# Side-chain swaps in a nanobody against an ABATE domain-containing protein

The target is an ABATE domain-containing protein from Actinomycetes.

Target sequence: MDDGAAMPAAARLIRDFVNTVEPQIDHETLTSADHLRDWFVERQLMPAGTQLGPADLDLAVTVREGLRAVLLGHAG

Starting nanobody, numbered sequentially along the chain: QVQLVESGGGLVRTGGSLRLSCAASGSFSSIFIAKWYRQAPGLQREWIATILAGGLKFYASSVEGRFTGSRENEETVYLYLNNLEPEDTAVYYCEVTDLDSDESYWGQGTQVTVSS

Modelled complex:
Amino acid sequence: MDDGAAMPAAARLIRDFVNTVEPQIDHETLTSADHLRDWFVERQLMPAGTQLGPADLDLAVTVREGLRAVLLGHAG
Amino acid sequence: QVQLVESGGGLVRTGGSLRLSCAASGSFSSIFIAKWYRQAPGLQREWIATILAGGLKFYASSVEGRFTGSRENEETVYLYLNNLEPEDTAVYYCEVTDLDSDESYWGQGTQVTVSS
Repeated sequence: MDDGAAMPAAARLIRDFVNTVEPQIDHETLTSADHLRDWFVERQLMPAGTQLGPADLDLAVTVREGLRAVLLGHAG
Repeated sequence: QVQLVESGGGLVRTGGSLRLSCAASGSFSSIFIAKWYRQAPGLQREWIATILAGGLKFYASSVEGRFTGSRENEETVYLYLNNLEPEDTAVYYCEVTDLDSDESYWGQGTQVTVSS
């Protein structure tokens, strides 16, 4: 994974999103819709006070695992 | 060298629908983040949707279930406005972030007017 100073912000966001789970140590950051909201609020992708629900969390985890699969398949 | 053009606004009756378009051209690679905002007269600008490449979409509770964002292609995002009410009357803005450059661009807005 190439994350030096020249790495685009989009690539860093994708890397950080995929890394919200660390399967090697069985650690999940996105444990609730509120934690998901906070993760995106911290990154200015939605305003503070946004209400997310279980469907939003399910979608986010699905997208994250899809992105992880693509990245792992690419790295081989 | 980037032009961001919003379109699709207009006058519509209560209960009607519109499709707003936000299209980038020029020295632009692809939309990574698209955010939709609106501003009614005398009110603060309100965030209403964020659409991310990869399929994530988030909506303000005021529009959830009625508005749907979609990414048409690398340079164009739509916002479908359904079941419109007079309180949806506002200028609608799109802000897009370019995947490669990480630069953000705003359109000049498109007016939506909902009559009773």

All structures here are predicted, and every binding outcome is computed from their interfaces rather than measured.

## Round 1: Gly55Tyr/Leu56Arg

Gly55Tyr/Leu56Arg, in CDR2, is predicted to weaken binding sharply relative to the starting design, which remains the template. There, Gly55 only grazes target Leu59 and Val63, while Leu56 sits among target Phe17, Phe40, Leu59, Ala60 and Val63. The variant cannot be placed reliably on the target. Added bulk or a charge in this nonpolar site could be responsible, but the pair does not separate them.

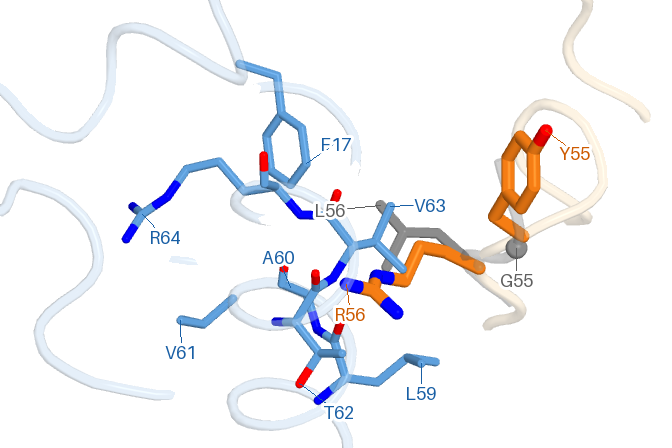
Gly55Tyr/Leu56Arg laid onto the template's pose near target Phe17, Leu59 and Val63, with old side chains gray, new ones orange and target residues blue. Each close-up shows one of several predicted models, with close polar atoms joined by dashes; the text counts only contacts that most of the models share.

## Round 2: Gly55Pro

With Gly55Pro, predicted affinity is lower, and the template is unchanged. Proline packs against target Val63, which glycine hardly reaches, so the contacts do not explain the loss. The loop may need a backbone conformation that proline's ring forbids.

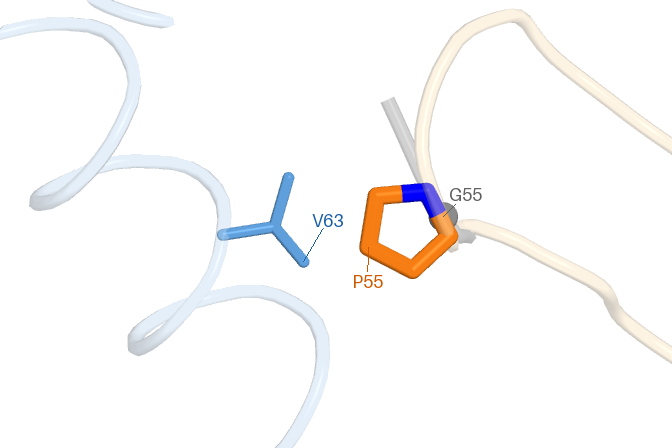
Gly55Pro beside target Val63.

## Round 3: Leu56Met

Predicted binding is weaker with Leu56Met, so leucine stays. Methionine retains target Phe17, Phe40, Ala60 and Val63 but loses Leu59. Although also hydrophobic, its flexible, unbranched chain probably fills the site less snugly.

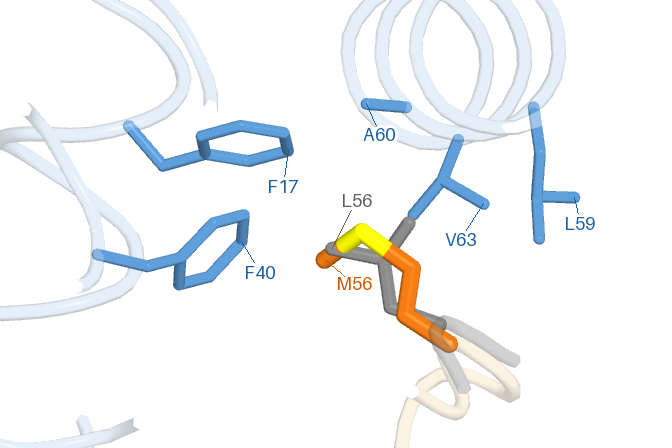
Leu56Met among target Phe17, Phe40, Leu59, Ala60 and Val63.

## Round 4: Leu56Tyr

Leu56Tyr gives much lower predicted affinity and is discarded. Leucine's close hydrophobic packing gives way to a complex with no dependable pose. A rigid ring tipped with a hydroxyl may be both too large and too polar for this site.

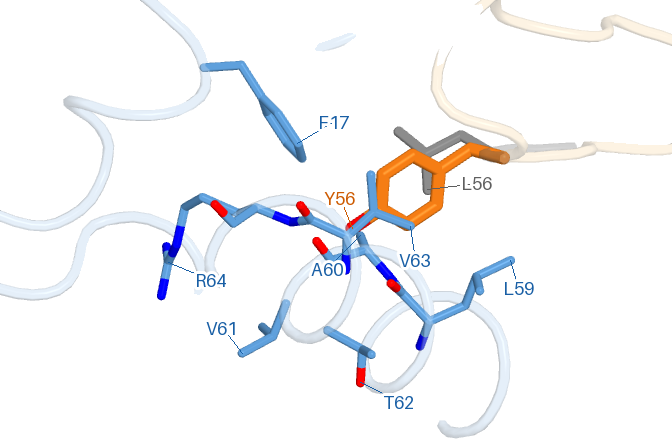
Leu56Tyr laid onto the template's pose near target Phe17, Leu59, Ala60 and Val63.

## Round 5: Asp102Tyr

Asp102Tyr, in CDR3, is predicted to strengthen binding and enters the template. Aspartate touches only target Ala9, whereas tyrosine covers both Ala9 and Ala10. Elsewhere, binder Phe58 gains contact with target Leu36. Alanines leave a low, nonpolar surface on a helix, which plausibly suits a flat ring better than a carboxylate.

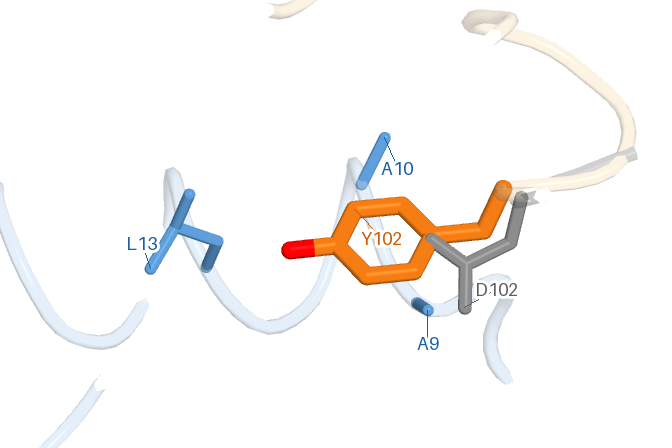
Asp102Tyr beside target Ala9, Ala10 and Leu13.

## Round 6: Gly54Leu/Leu99Tyr

Predicted affinity is higher with Gly54Leu/Leu99Tyr, and both swaps are carried forward. In CDR2, Gly54 merely brushes target Val63, while leucine reaches Ile14 and Leu67. In CDR3, Tyr99 turns a marginal contact with target Ala10 into steady packing. Binder Phe58 loses target Leu36. Each swap covers more nonpolar surface, so either or both could account for the gain.

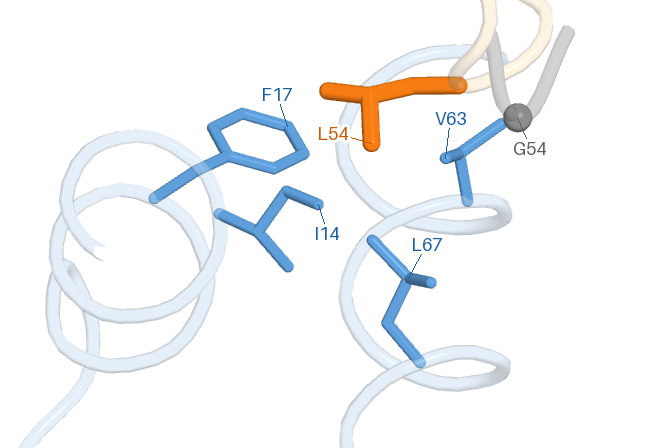
Gly54Leu among target Ile14, Phe17, Val63 and Leu67.

## Round 7: Tyr102Leu

Tyr102Leu makes predicted binding far weaker, and tyrosine is retained. Leucine keeps target Ala9 but not Ala10. Binder Lys35 also stops packing against target Leu45, and binder Leu52 loses target Phe40, although binder Phe58 gains target Asp56. Since aspartate also misses Ala10, the ring's breadth appears to matter more than hydrophobicity alone.

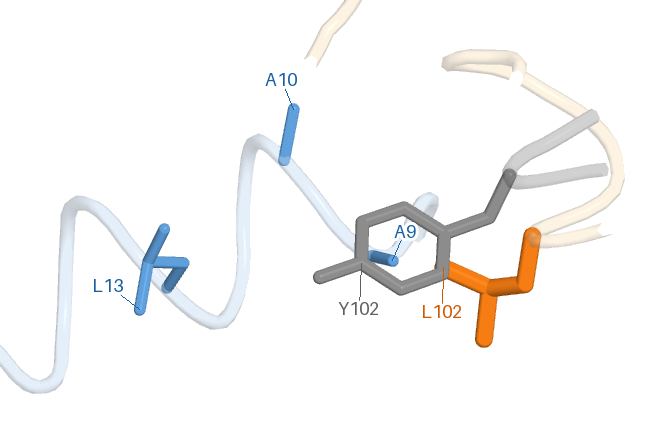
Tyr102Leu beside target Ala9, Ala10 and Leu13.

## Round 8: Leu52Tyr/Leu56Phe

The CDR2 pair Leu52Tyr/Leu56Phe is predicted to weaken binding greatly, and neither swap is kept. In the template, binder Leu52 rests on target Phe40 and Leu45, and Leu56 fills the neighboring site, which also includes Phe40. With aromatic rings at both positions, no reliable binding mode emerges. Crowding is a plausible cause, though it cannot be assigned to either ring from this round.

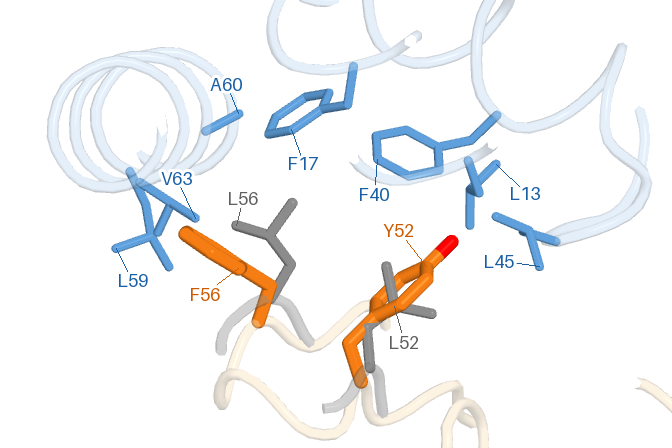
Leu52Tyr/Leu56Phe laid onto the template's pose near target Phe17, Phe40, Leu45 and Val63.

## Round 9: Ile33Thr

Ile33Thr, in CDR1, lowers predicted affinity and is set aside. Both residues pack against target Leu45, so the contact pattern offers no explanation. Threonine is branched like isoleucine but smaller and more polar, which may make it a poorer partner for leucine.

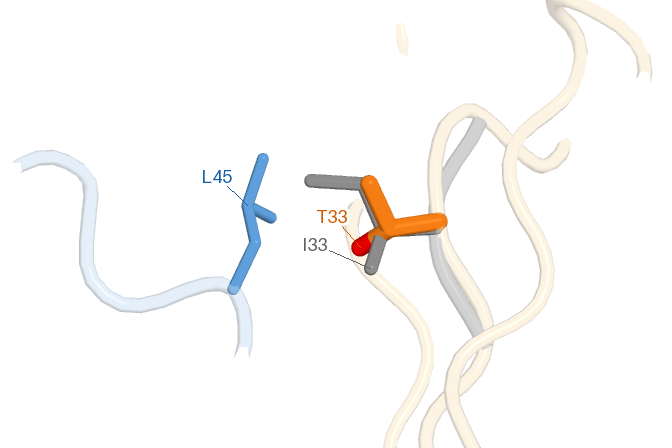
Ile33Thr beside target Leu45.

## Round 10: Phe28Ile/Leu54Pro

With Phe28Ile/Leu54Pro, predicted binding is weaker, and the template stands. Position 28, in CDR1, makes no lasting target contact with either side chain. Pro54 keeps target Leu67 but trades Ile14 for Val63, while binder Phe58 picks up target Asp56. Proline's shorter reach or constrained backbone may be the cost, but an indirect effect of Phe28Ile cannot be excluded.

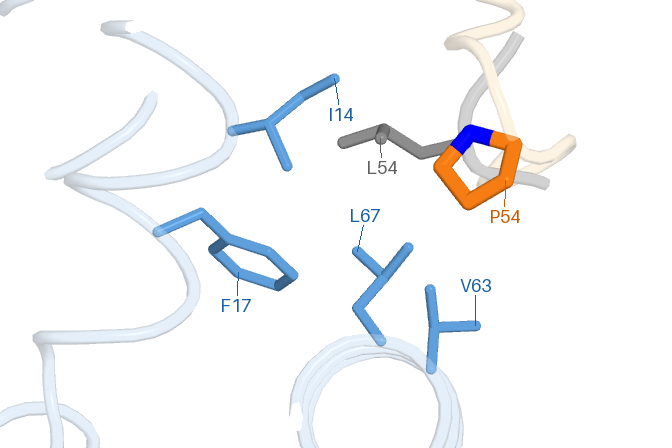
Leu54Pro among target Ile14, Phe17, Val63 and Leu67.

## Round 11: Phe32Met

Predicted affinity is much lower with the CDR1 swap Phe32Met, which is dropped. Phenylalanine spans target Ala10, Leu13 and Ile14 on one face of a helix. Methionine holds Ala10 and Ile14 but loses Leu13, suggesting that a broad, rigid ring covers this face better than a thin chain.

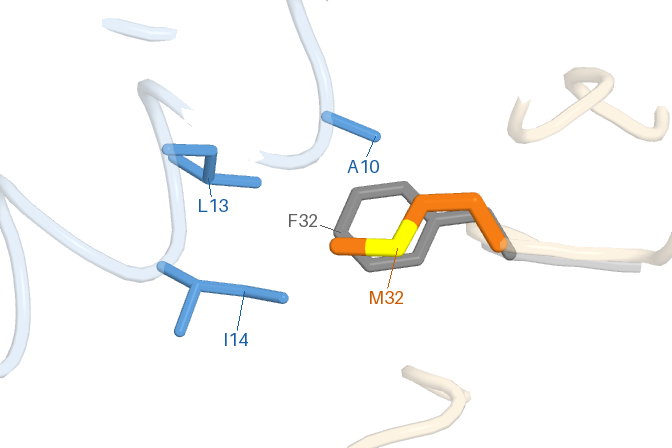
Phe32Met against target Ala10, Leu13 and Ile14.

## Round 12: Ala53Trp

Ala53Trp, in CDR2, yields stronger predicted binding and joins the template. Alanine has no consistent target contact, whereas tryptophan packs against Leu13, Ile14 and Phe17. Its large indole ring probably buries hydrophobic helix surface that alanine cannot reach.

The surrounding contacts also shift. Binder Leu54 exchanges target Ile14 for Val63, binder Leu56 loses target Phe40, and binder Phe58 gains target Leu36 and Asp56.

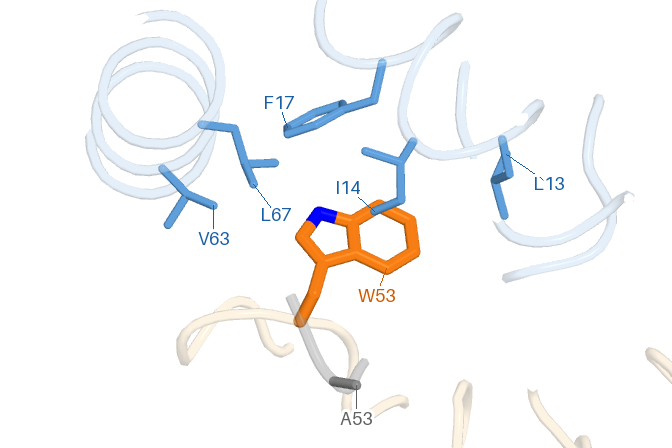
Ala53Trp with target Leu13, Ile14, Phe17, Val63 and Leu67.

## Round 13: Phe58Trp

Phe58Trp, also in CDR2, is predicted to weaken binding substantially, so phenylalanine remains. Phe58 contacts target Leu36, Phe40, Met46, Leu52 and Asp56. Tryptophan loses Leu36 and Asp56 despite being larger, and binder Trp47 loses target Met46. Binder Glu64 is no longer close to the like-charged target Asp56, but any relief is insufficient. The indole may be too big to seat as phenylalanine does.

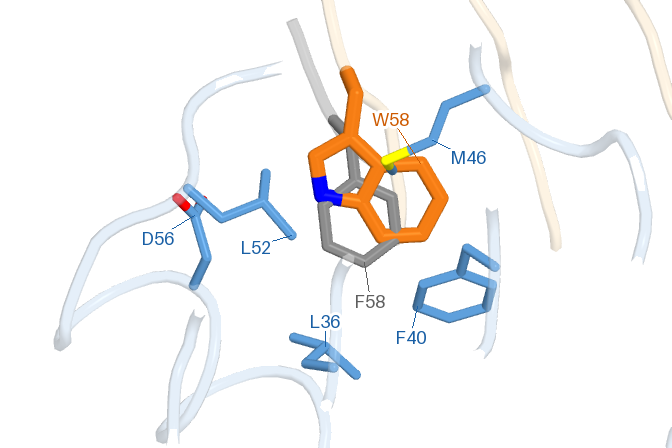
Phe58Trp among target Leu36, Phe40, Met46, Leu52 and Asp56.

## Round 14: Leu56Phe

On its own, Leu56Phe gives far lower predicted affinity and is not adopted. The ring keeps target Phe17, Leu59 and Ala60 and reaches Phe40, but loses Val63. Binder Phe58 also loses target Leu36 and Asp56. Phenylalanine lacks tyrosine's hydroxyl, so size or shape alone seems enough to disturb this site.

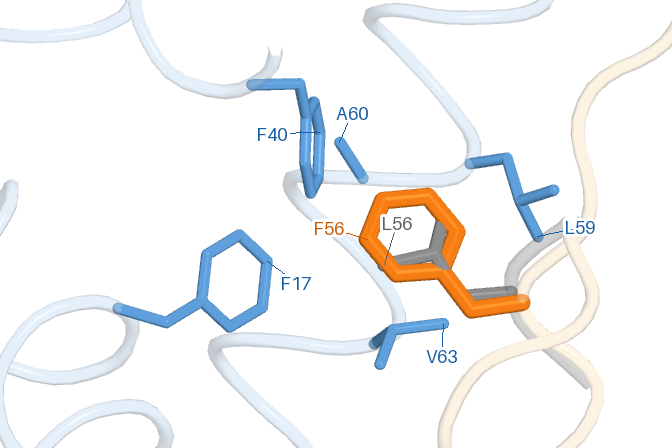
Leu56Phe among target Phe17, Phe40, Leu59, Ala60 and Val63.

## Round 15: Trp53Ala/Tyr99Ala

Trp53Ala/Tyr99Ala leaves predicted binding weaker, and the template keeps both aromatics. Ala53 gives up target Leu13, Ile14 and Phe17, and Ala99 only skims target Ala10. Binder Leu54, Leu56 and Phe58 return to the contacts they had before Trp53 was introduced. The loss agrees with round 12, but the separate contribution of Tyr99 remains unresolved.

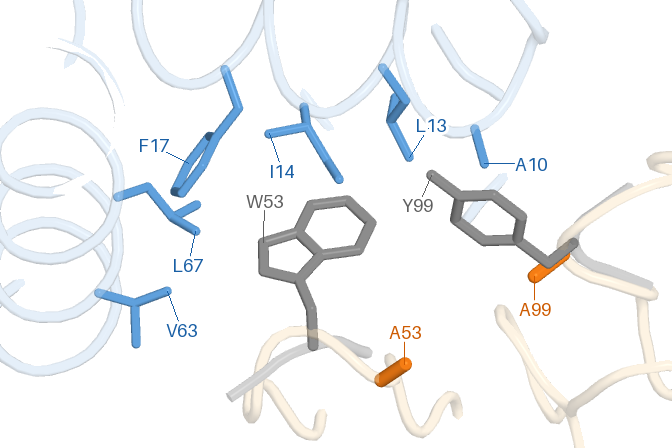
Trp53Ala/Tyr99Ala near target Ala10, Leu13, Ile14 and Phe17.

## Round 16: Leu56Arg

Predicted binding is much weaker with Leu56Arg alone, and the swap is rejected. Leucine lies against target Phe17, Leu59, Ala60 and Val63, while the arginine variant has no trustworthy pose. A long, charged side chain is probably costly to bury among these nonpolar residues. This swap could therefore explain round 1 without any contribution from Gly55Tyr.

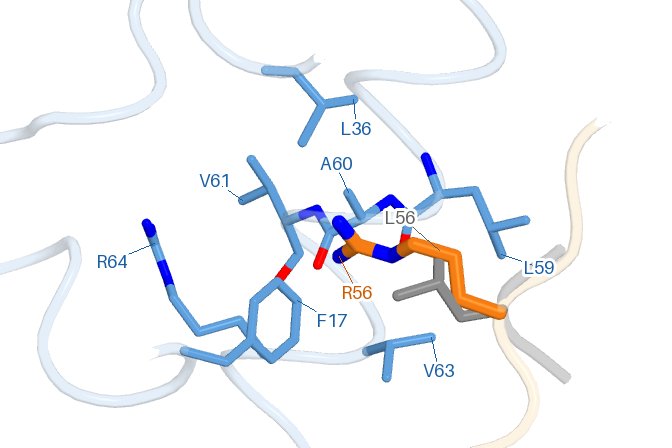
Leu56Arg laid onto the template's pose near target Phe17, Leu59, Ala60 and Val63.

## Round 17: Leu56Gln/Phe58Leu

Leu56Gln/Phe58Leu is predicted to weaken binding severely, leaving the template as it is. The variant's position on the target is uncertain, so no new contacts can be described. Glutamine brings a polar amide to the hydrophobic site beside target Phe17 and Val63, and leucine removes the ring that meets target Phe40 and Met46. Either swap could contribute.

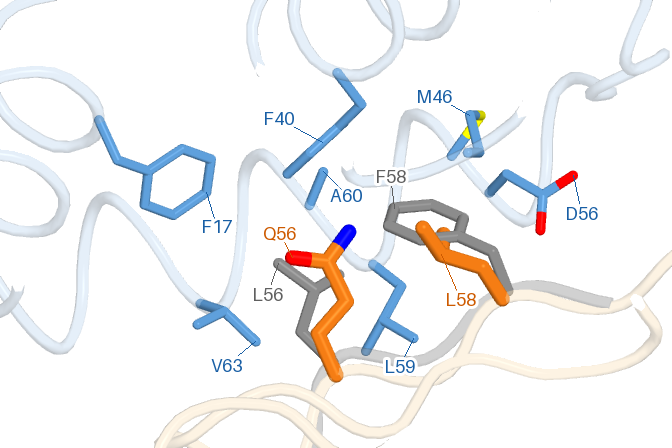
Leu56Gln/Phe58Leu laid onto the template's pose near target Phe17, Phe40, Met46 and Val63.

## Final design: Ala53Trp/Gly54Leu/Leu99Tyr/Asp102Tyr

The best design is the template from round 12. Its predicted affinity is much higher than that of the starting nanobody, and its interface is modelled with confidence.

Final sequence: QVQLVESGGGLVRTGGSLRLSCAASGSFSSIFIAKWYRQAPGLQREWIATILWLGLKFYASSVEGRFTGSRENEETVYLYLNNLEPEDTAVYYCEVTDYDSYESYWGQGTQVTVSS

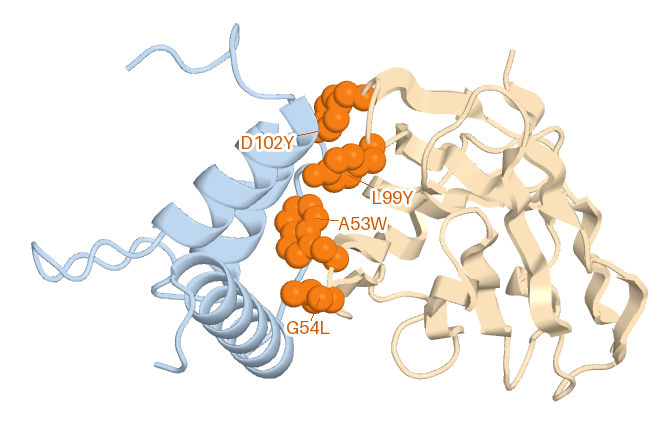
The whole final complex, with the target pale blue, the binder pale orange and side chains that differ from the start as orange spheres.

## What the predictions favor

The predictions favor broad aromatic side chains along the target helix bearing Ala9, Ala10, Leu13, Ile14 and Phe17. Binder Phe32, Trp53 and Tyr102 each have support from a single swap. Tyr99, on target Ala10, and Leu54, on target Val63 and Leu67, are favored as a pair.

Other sites call for a closer fit. Binder position 56 prefers leucine against target Phe17, Leu59, Ala60 and Val63, and position 58 prefers phenylalanine to tryptophan beside target Phe40 and Met46. Position 33 does better with isoleucine than threonine against target Leu45.

The target loop from Gln44 to Thr50 also receives backbone hydrogen bonds from binder Lys35 and Thr50, and packing from framework Trp47. These residues are never swapped, so their importance is untested, as is the cost of binder Glu64 lying near target Asp56.

The swaps to avoid are methionine, arginine or an aromatic ring at binder position 56, proline at 55, tryptophan at 58, methionine at 32 and leucine at 102. Predicted binding benefits from added hydrophobic bulk where the starting nanobody scarcely reaches the target, and suffers when the already well-packed Leu56 or Phe58 is enlarged.